# Reading a Nanobody Interface, One Substitution at a Time

The target is a bacterial protein annotated as the DNA mismatch repair protein MutS; the sequence shown may be only one of its domains. The binder is a nanobody, a single antibody domain that makes contact mainly through three loops, CDR1 to CDR3. Every structure here is a computer model, and every ranking is a prediction drawn from how good the modelled interface looks, not a measurement. Whether any of these designs really binds is unknown.

Target sequence: MNDRDFEPANPPEEEESLSEPIELPLEDVLDLHAFSPKEVRDLVEDYLQQAYEAGFTQVRIIHGKGKGVQRAMVHAVLAKSPYVRAVETAPVDWGGWGATVVYLKGRGEEK

Starting nanobody: QVQLVESGGGLVQPGRSLRLSCAASGYDVDSYLHAWYRQAPGKQRELVASIGKSRIAFYADSVKGRFTISRDNGKNTVYLQMNSLKPEDTAVYYCNVGVGGYWGQGTQVTVSS

Predicted structure:
């Protein structure tokens, strides 16, 4: 029975544990499996800028399993991104939309 | 109007630390990705570290484990803590914000014995 008493029994573990920076490798693949949909928009925006600056012309974003919420957020970010030239769905199976291929604009010019 | 003012550079001996600051005005730092870049004489400018709207930081391999990027939204400032400095870290360090965005004038870091 939940007695809504005034005394909190549990210690707070709010944003403090979520405010720490998370280091990710800068590679031509970004795996989103460990991130919530709330984090995806900002993360993908940050990643695209850094991949563009690193000279990648093609990257793959793995948004994978779940209800497709991450996929939808990724595609929304890609549609607005100034670094993106083109986007392709890279289905893994008949209904799988586990990854998206992103073609980036050239950092050092076209070629 | 967007402005970025870097500070904290200087001449230090190898193995020492410096903290660079990038004070931003005209926007909120938590709304955009910020990055530190550096450029040594005769070299192309290269990414050192970035911190985005997320809590995610990216680092160049050459500084990973030694440098830490952070931000203080209350002071509207982005920091680069540089530990265990090496002569190879000598460069002008630039703060950058946004897409194609704004740059500070740079702050010189020189690591020499």

Residues are numbered sequentially along each chain, not by an antibody scheme. The target site combines a helical face, including E39, D42, L43, D46, Q49, Q50 and E53, with a neighbouring stretch running from P21 to L26. The helices offer acids and amides; L24, L26, F35 and L43 add greasy surface.

In the starting model, the binder's CDR2 does most of the work. K53 and R55 form salt bridges with target acids, I56 and F58 pack on greasy residues, and A57 pairs backbone to backbone with the target's I22 and L24. L33 in CDR1 packs on D46, Q49 and Q50, while G98 and V99 in CDR3 touch the edge. This design is the first reference; a mutant replaces it only by ranking better.

## R55→G/F58→L

Q: Two CDR2 residues change together. R55 loses its whole charged side chain, and F58 swaps an aromatic ring for a smaller aliphatic group. Can the loop afford both?

A: This mutant ranks worse, so the reference stays. R55 had a salt bridge with E39 and hydrogen bonds to L18 and I22; F58 packed across L24, L26, D46, Y47 and Q50. The model no longer places either residue with confidence. Lost charge and lost ring area are both plausible causes, but the pair cannot separate them.

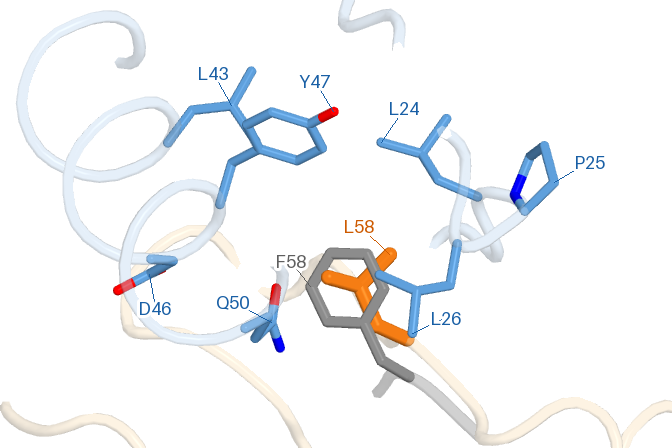
Close-up of F58→L, with the old side chain gray, the new one orange and target residues including L24, L26, Y47 and Q50 blue. These views use one predicted model apiece and draw its polar contacts as dashes; some don't hold up in repeat predictions, and the text doesn't count them.

## Y59→M

Q: Y59 sits near the end of CDR2. What happens when its rigid, polar-tipped ring becomes a flexible, greasy methionine?

A: The mutant ranks better and becomes the reference. Y59 packed on the target's E23; M59 does too, and adds a backbone-to-backbone hydrogen bond with L24. That extra bond may outweigh the salt bridge between K53 and D42, which disappears from the model.

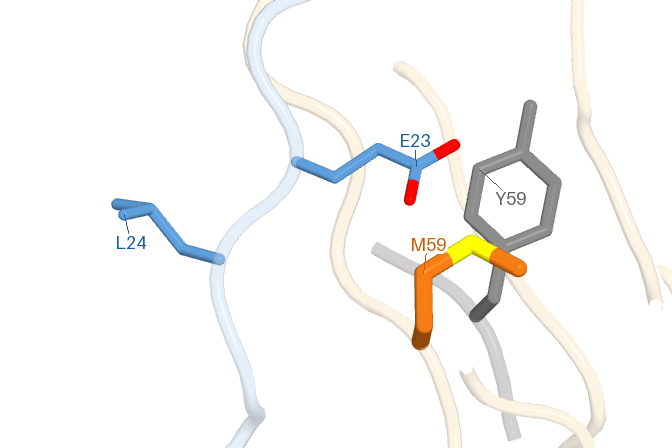
Close-up of Y59→M beside the target's E23 and L24.

## S54→R/M59→N

Q: The reference now carries M59. Here S54, in the middle of CDR2, becomes a long, positively charged arginine, while M59 becomes a small, polar asparagine. Does a site rich in acids welcome the change?

A: It ranks far worse, and the reference is unchanged. S54 had packed on D42 and L43 and hydrogen-bonded to D46, while M59 held E23 and L24. Neither replacement settles into a trustworthy position. The contacts do not show which substitution does the harm.

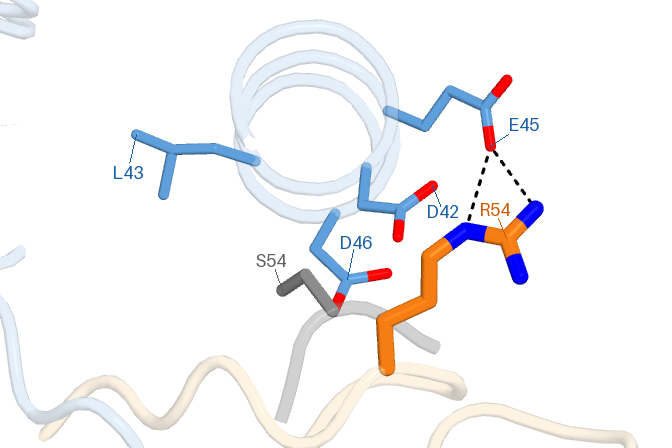
Close-up of S54→R with the target's D42, L43, E45 and D46.

## K53→S

Q: K53 is a CDR2 lysine facing the target's helices. Is a short, neutral serine enough in its place?

A: No: the mutant ranks worse and is set aside. K53 packs on D42, forms a salt bridge with E45 and makes a backbone hydrogen bond to D46. S53 keeps only the packing on D42. A likely reason is charge, since serine has none to offer an acidic surface.

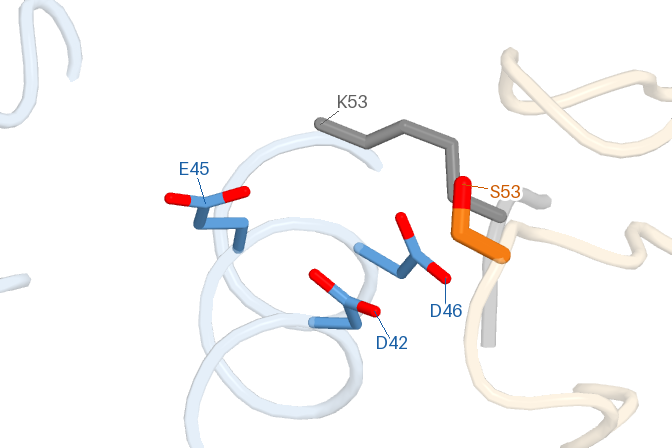
Close-up of K53→S near the target's D42, E45 and D46.

## L33→P/I56→D

Q: L33 in CDR1 becomes proline, which restricts the backbone, and I56 in CDR2 becomes a negatively charged aspartate. How does the interface respond?

A: The ranking falls far below the reference, which remains in place. L33 had packed on D46, Q49 and Q50, and I56 on I22, L24, F35 and L43. Confidence in both new residues is lost. An acid is probably a poor match for the greasy surroundings of I56, though the proline may share the blame.

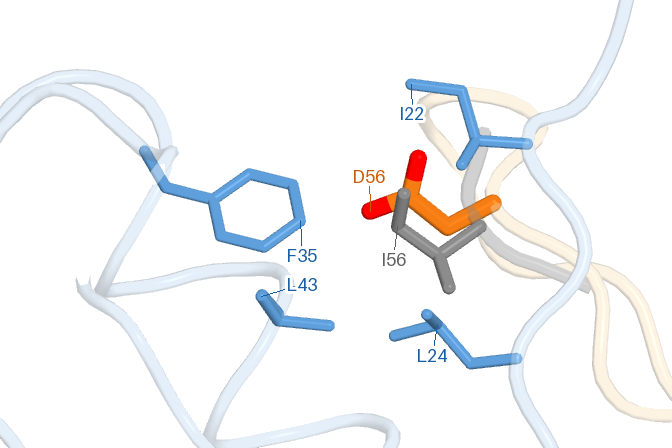
Close-up of I56→D, the mutant laid onto the earlier pose, with the target's I22, L24, F35 and L43.

## L33→F

Q: Now CDR1 changes alone. L33 becomes phenylalanine, still greasy but larger and aromatic. Does more surface mean more contact?

A: Not in this model. The mutant ranks worse, and L33 stays in the reference. The leucine's packing on D46, Q49 and Q50 gives way to an uncertain placement. The ring's extra bulk may not fit here.

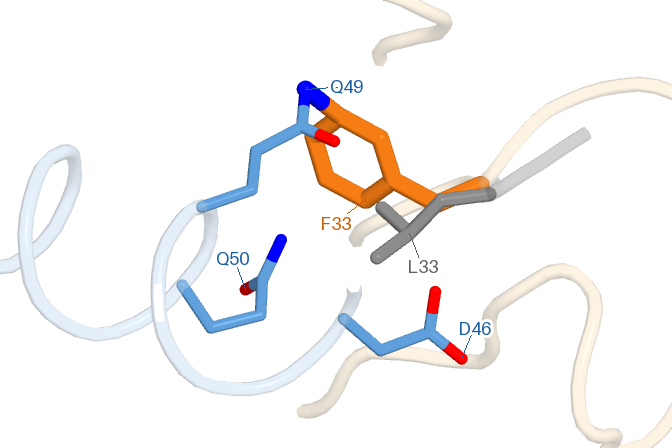
Close-up of L33→F with the target's D46, Q49 and Q50.

## K53→S/S54→Q

Q: Two neighbours in CDR2 change. K53 gives up its charge for serine, and S54 grows into the longer, neutral glutamine. Can the newcomer compensate?

A: Far worse is how this one ranks, leaving the reference as it was. The old pair had a salt bridge with E45, hydrogen bonds to D46 and packing on D42 and L43; the new pair has no reliable placement. Losing the lysine's charge probably hurts, but the glutamine's share cannot be isolated.

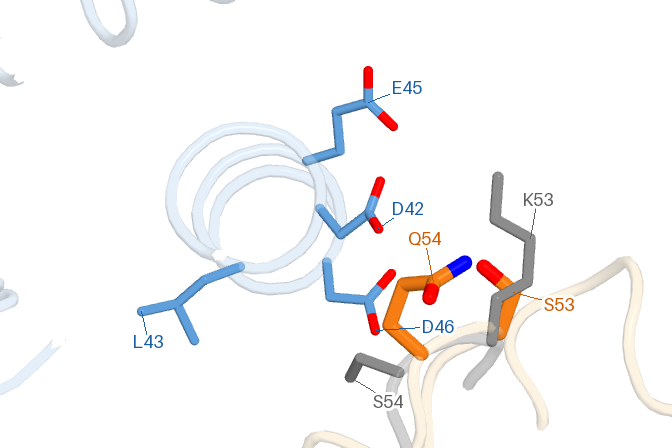
Close-up of K53→S/S54→Q around the target's D42, L43, E45 and D46.

## A57→I/V99→A

Q: One side chain grows as another shrinks: A57 in CDR2 becomes isoleucine, and V99 in CDR3 becomes alanine. Is that a good trade?

A: The pair ranks better, so I57 and A99 join M59 in the reference. I57 keeps the backbone pairing with I22 and L24 and the packing on P21, and adds packing on E23. A99 swaps firm packing on Y83 for light contact with Q49, E53 and Y83. Elsewhere, R55 gains a hydrogen bond to the backbone of E20. The larger greasy surface at I57 may help, but the two substitutions were not tested apart.

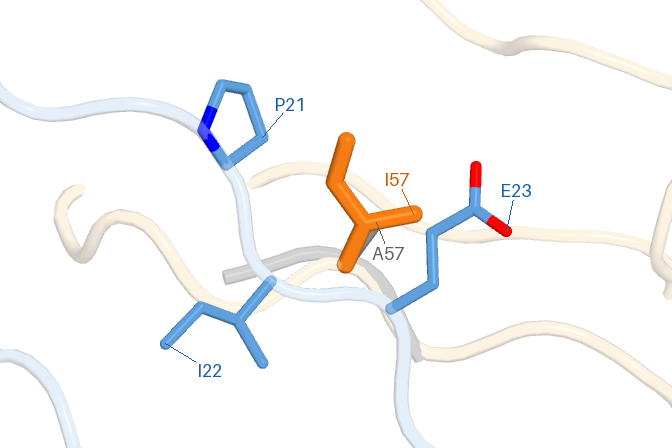
Close-up of A57→I with the target's P21, I22 and E23.

## L33→M/S54→R

Q: L33 becomes methionine, a longer and more flexible greasy residue, while S54 becomes arginine. What does the combination do?

A: It ranks far worse, and the reference holds. The new contacts look respectable: M33 packs on Q49, Q50 and E53, and R54 forms a salt bridge with D42. But the whole pose shifts, and K53 loses both its packing on D42 and its salt bridge with E45. One charge contact may simply have been exchanged for another.

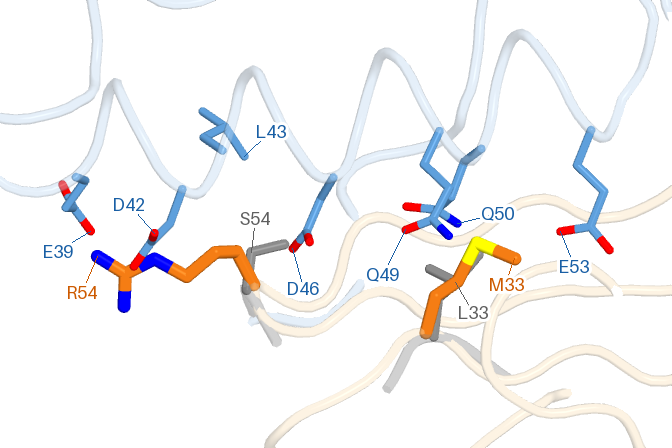
Close-up of L33→M/S54→R with target residues including D42, D46, Q49, Q50 and E53.

## S54→R/I56→L

Q: Arginine at position 54 now comes with a subtler partner: I56 becomes leucine, a greasy residue of the same size but different shape. Does that pairing work?

A: It ranks worse, so neither substitution is kept. R54 forms a salt bridge with D42 but loses the hydrogen bonds to D46. L56 leaves F35 and L43 for Y47 and Q50 as the binder shifts, and R55 loses its hydrogen bonds to E20 and I22. Those losses may outweigh the new charge pair, but the two substitutions cannot be judged separately.

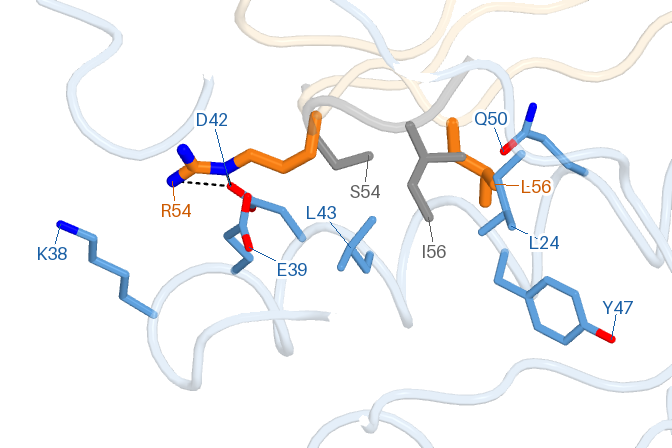
Close-up of S54→R/I56→L with target residues including L24, D42, L43, Y47 and Q50.

## F58→V/G98→K

Q: F58 in CDR2 shrinks to valine, while G98 in CDR3 gains a long, positively charged side chain. Could a new charge offset a lost ring?

A: The mutant ranks far worse; F58 and G98 remain. K98 does form a salt bridge with E53, but the backbone hydrogen bond from G98 to Q49 is gone. V58 packs only on L26, where F58 also reached L24, Y47 and Q50. Reduced greasy contact is a reasonable suspect, not an isolated cause.

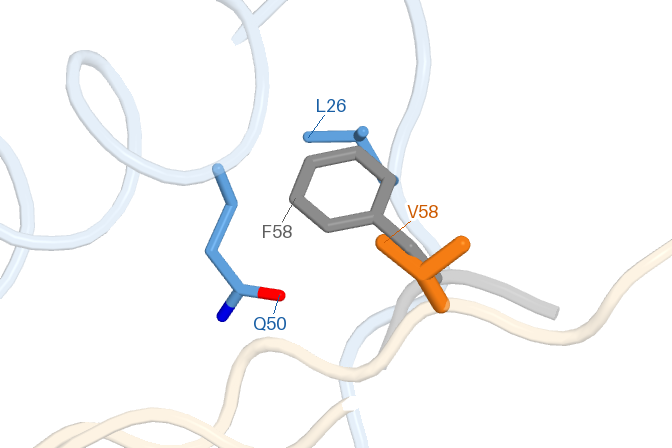
Close-up of F58→V, the old binder laid onto the new pose, with the target's L26 and Q50.

## M59→Y

Q: This substitution puts tyrosine back at position 59, now beside I57 and A99. Does the original residue suit the updated loop?

A: It ranks far worse, and M59 stays. Y59 still packs on E23, but the backbone hydrogen bond with L24 disappears and the pose shifts. The lost bond may contribute, though one contact hardly explains so large a drop.

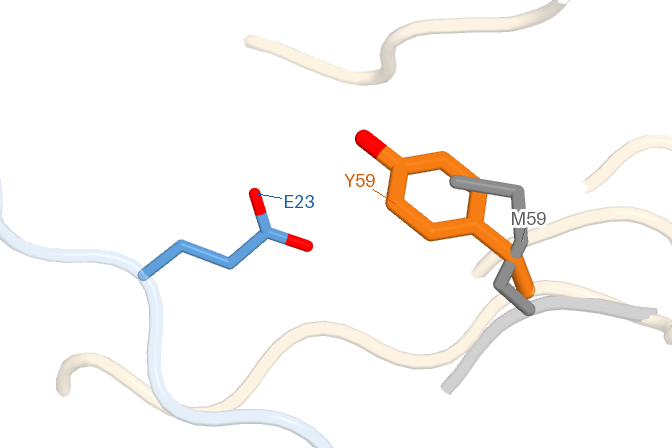
Close-up of M59→Y, the old binder laid onto the new pose, beside the target's E23.

## R55→G

Q: Here R55 changes alone, from a long charged side chain to none. How much was the arginine contributing?

A: A great deal, by this prediction: the mutant ranks far worse and the reference is retained. R55 has a salt bridge with E39, hydrogen bonds to E20 and I22, and packing on E20, I22 and F35. G55 only brushes P21 and I22. Glycine can supply neither the charge nor the reach, which probably accounts for much of the fall.

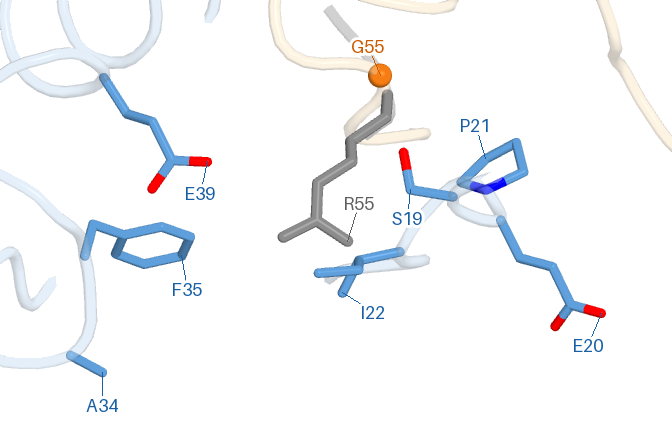
Close-up of R55→G with target residues including E20, I22, F35 and E39.

## L33→Y

Q: CDR1 is tested again. L33 becomes tyrosine, a large ring with a polar hydroxyl group. Would the polar tip suit a surface with acids and amides?

A: The mutant ranks far worse, so leucine remains. Its packing on D46, Q49 and Q50 is replaced by an unreliable placement. As an inference, the compact leucine fits where a bulky ring does not.

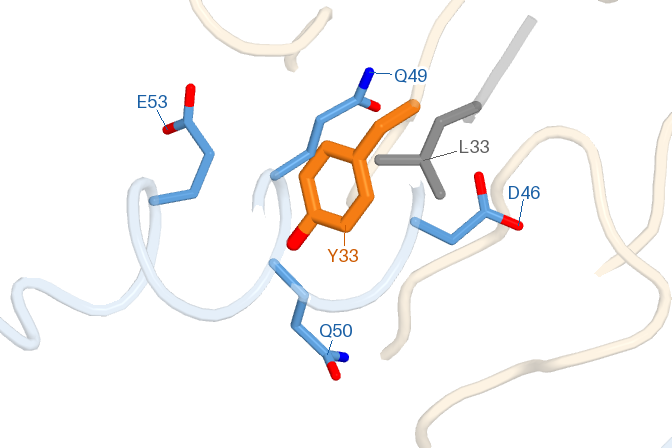
Close-up of L33→Y with the target's D46, Q49, Q50 and E53.

## I57→Y/G98→R

Q: I57 in CDR2 becomes a larger aromatic tyrosine, and G98 in CDR3 becomes a long, charged arginine. Can the interface take both additions?

A: Far worse again, and the reference does not move. I57 had packed on P21 and E23 while pairing with the backbone of I22 and L24; G98 had a backbone hydrogen bond to Q49. Neither new residue is confidently placed. Added bulk may be the problem, but at which position remains open.

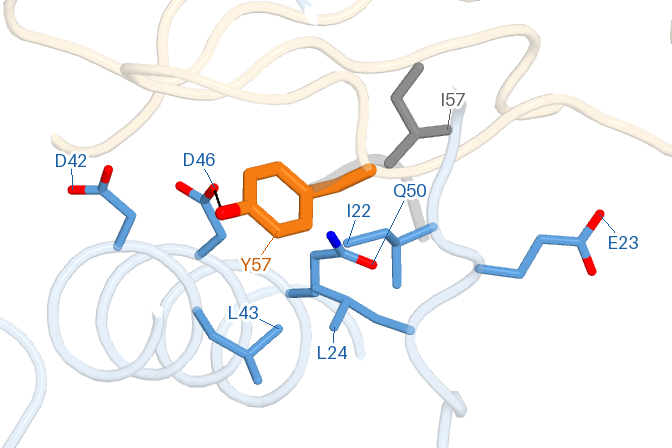
Close-up of I57→Y with target residues including I22, E23, L24 and D46.

## S54→R

Q: Arginine now appears at position 54 without a companion. With D42 nearby, is a positive charge useful?

A: The mutant ranks far worse, and S54 stays. R54 does form a salt bridge with D42, and so does K53. In exchange, residue 54 loses its packing on L43 and its hydrogen bonds to D46, while K53 and R55 each lose a hydrogen bond. The extra charge evidently does not repay the disruption, though the contacts do not say which loss matters most.

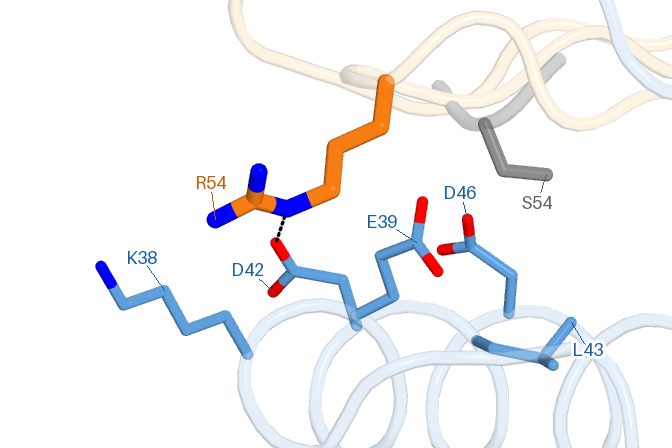
Close-up of S54→R with target residues including E39, D42, L43 and D46.

## S50→E

Q: S50 lies at the start of CDR2. What if this small, neutral residue becomes a negatively charged glutamate?

A: It ranks far worse, leaving S50 in the reference. The serine made only slight contact with Q50, so little direct contact was at stake, yet the glutamate has no dependable placement. Repulsion from the target's acids, such as nearby E53, is a plausible reason.

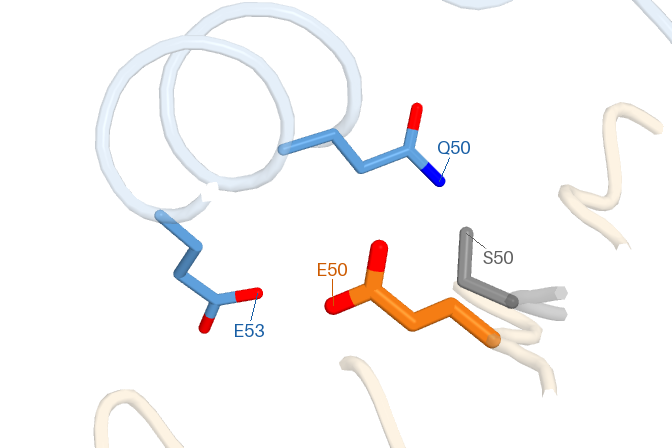
Close-up of S50→E with the target's Q50 and E53.

## S54→F/M59→Y

Q: S54 becomes a large, greasy phenylalanine, and M59 becomes tyrosine once more. How do they fare together?

A: The mutant ranks better and becomes the reference. F54 gives up the hydrogen bonds to D46 but packs on E39, D42 and L43. Y59 has no steady target contact. The pose shifts, K53 gains a salt bridge with D42, and R55 packs on P21. The broad aromatic contact at F54 probably helps, but F54 was never tried without Y59.

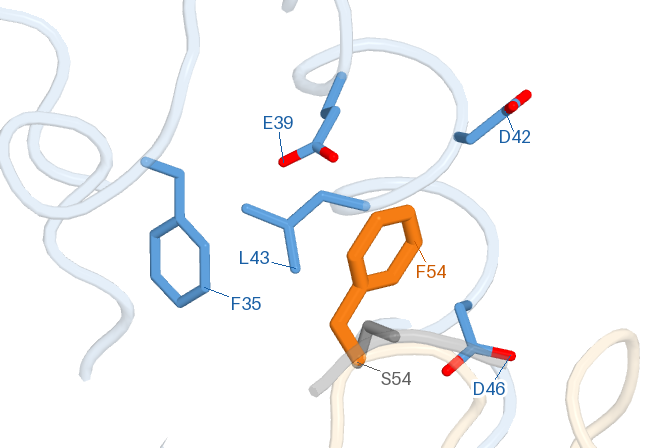
Close-up of S54→F with the target's F35, E39, D42, L43 and D46.

## G52→V

Q: G52 is a CDR2 glycine with no side chain. Can it accept valine's branched, greasy one?

A: The mutant ranks far worse, and G52 is kept. Glycine only grazed D46 and Q50, but the model cannot place V52 confidently. Valine's added bulk may crowd this close approach.

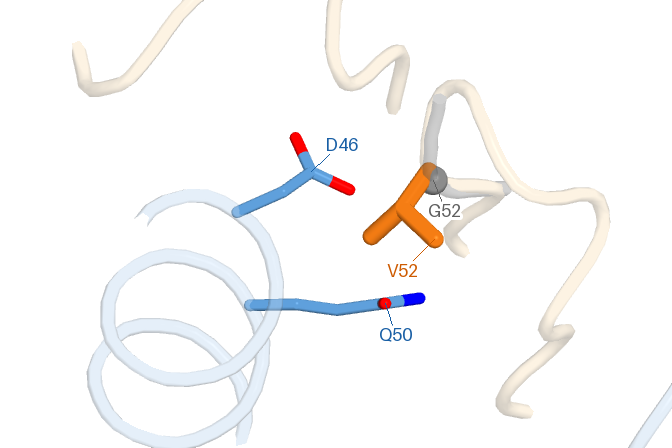
Close-up of G52→V, the mutant laid onto the earlier pose, with the target's D46 and Q50.

## The best design and what this target wants

The overall best is the S54→F/M59→Y mutant, which ranks far better than the starting design. It differs from the start at three positions, F54, I57 and A99, because position 59 has returned to tyrosine.

Final nanobody: QVQLVESGGGLVQPGRSLRLSCAASGYDVDSYLHAWYRQAPGKQRELVASIGKFRIIFYADSVKGRFTISRDNGKNTVYLQMNSLKPEDTAVYYCNVGAGGYWGQGTQVTVSS

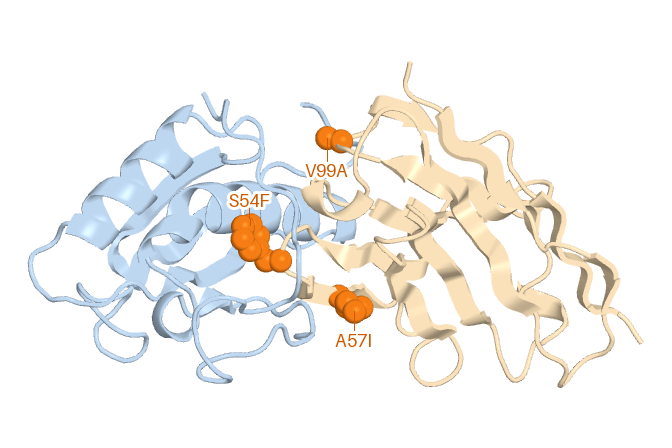
The whole final complex, target pale blue and binder pale orange, with side chains that differ from the start as orange spheres.

The predictions favor a CDR2 that combines positive charge with greasy surface. K53 and R55 should stay basic: K53 faces D42 and E45, and replacing either residue alone lowers the ranking. Charge needs the right place, however. Arginine at 54 reaches D42, yet every mutant carrying it ranks below its reference. Phenylalanine there looks better, at least alongside Y59.

Positions 56, 57 and 58 appear to want greasy side chains. Isoleucine at 56 and 57 and phenylalanine at 58 are the favored choices, although their alternatives were tested only in combinations. L33 is best left as leucine, since both aromatic replacements rank lower on their own.

Small residues matter too. The predictions favor keeping G52 and S50, avoiding bulk at the first and negative charge at the second. G98 is also safer unchanged, with less certainty, because its substitutions always came with others. A99 is likewise supported only as I57's partner.

Position 59 carries the broadest lesson. Methionine beats tyrosine in two direct comparisons, yet tyrosine belongs to the best design once F54 is present. A side chain's predicted value depends on its neighbours, so a position is worth retesting when the loop around it changes.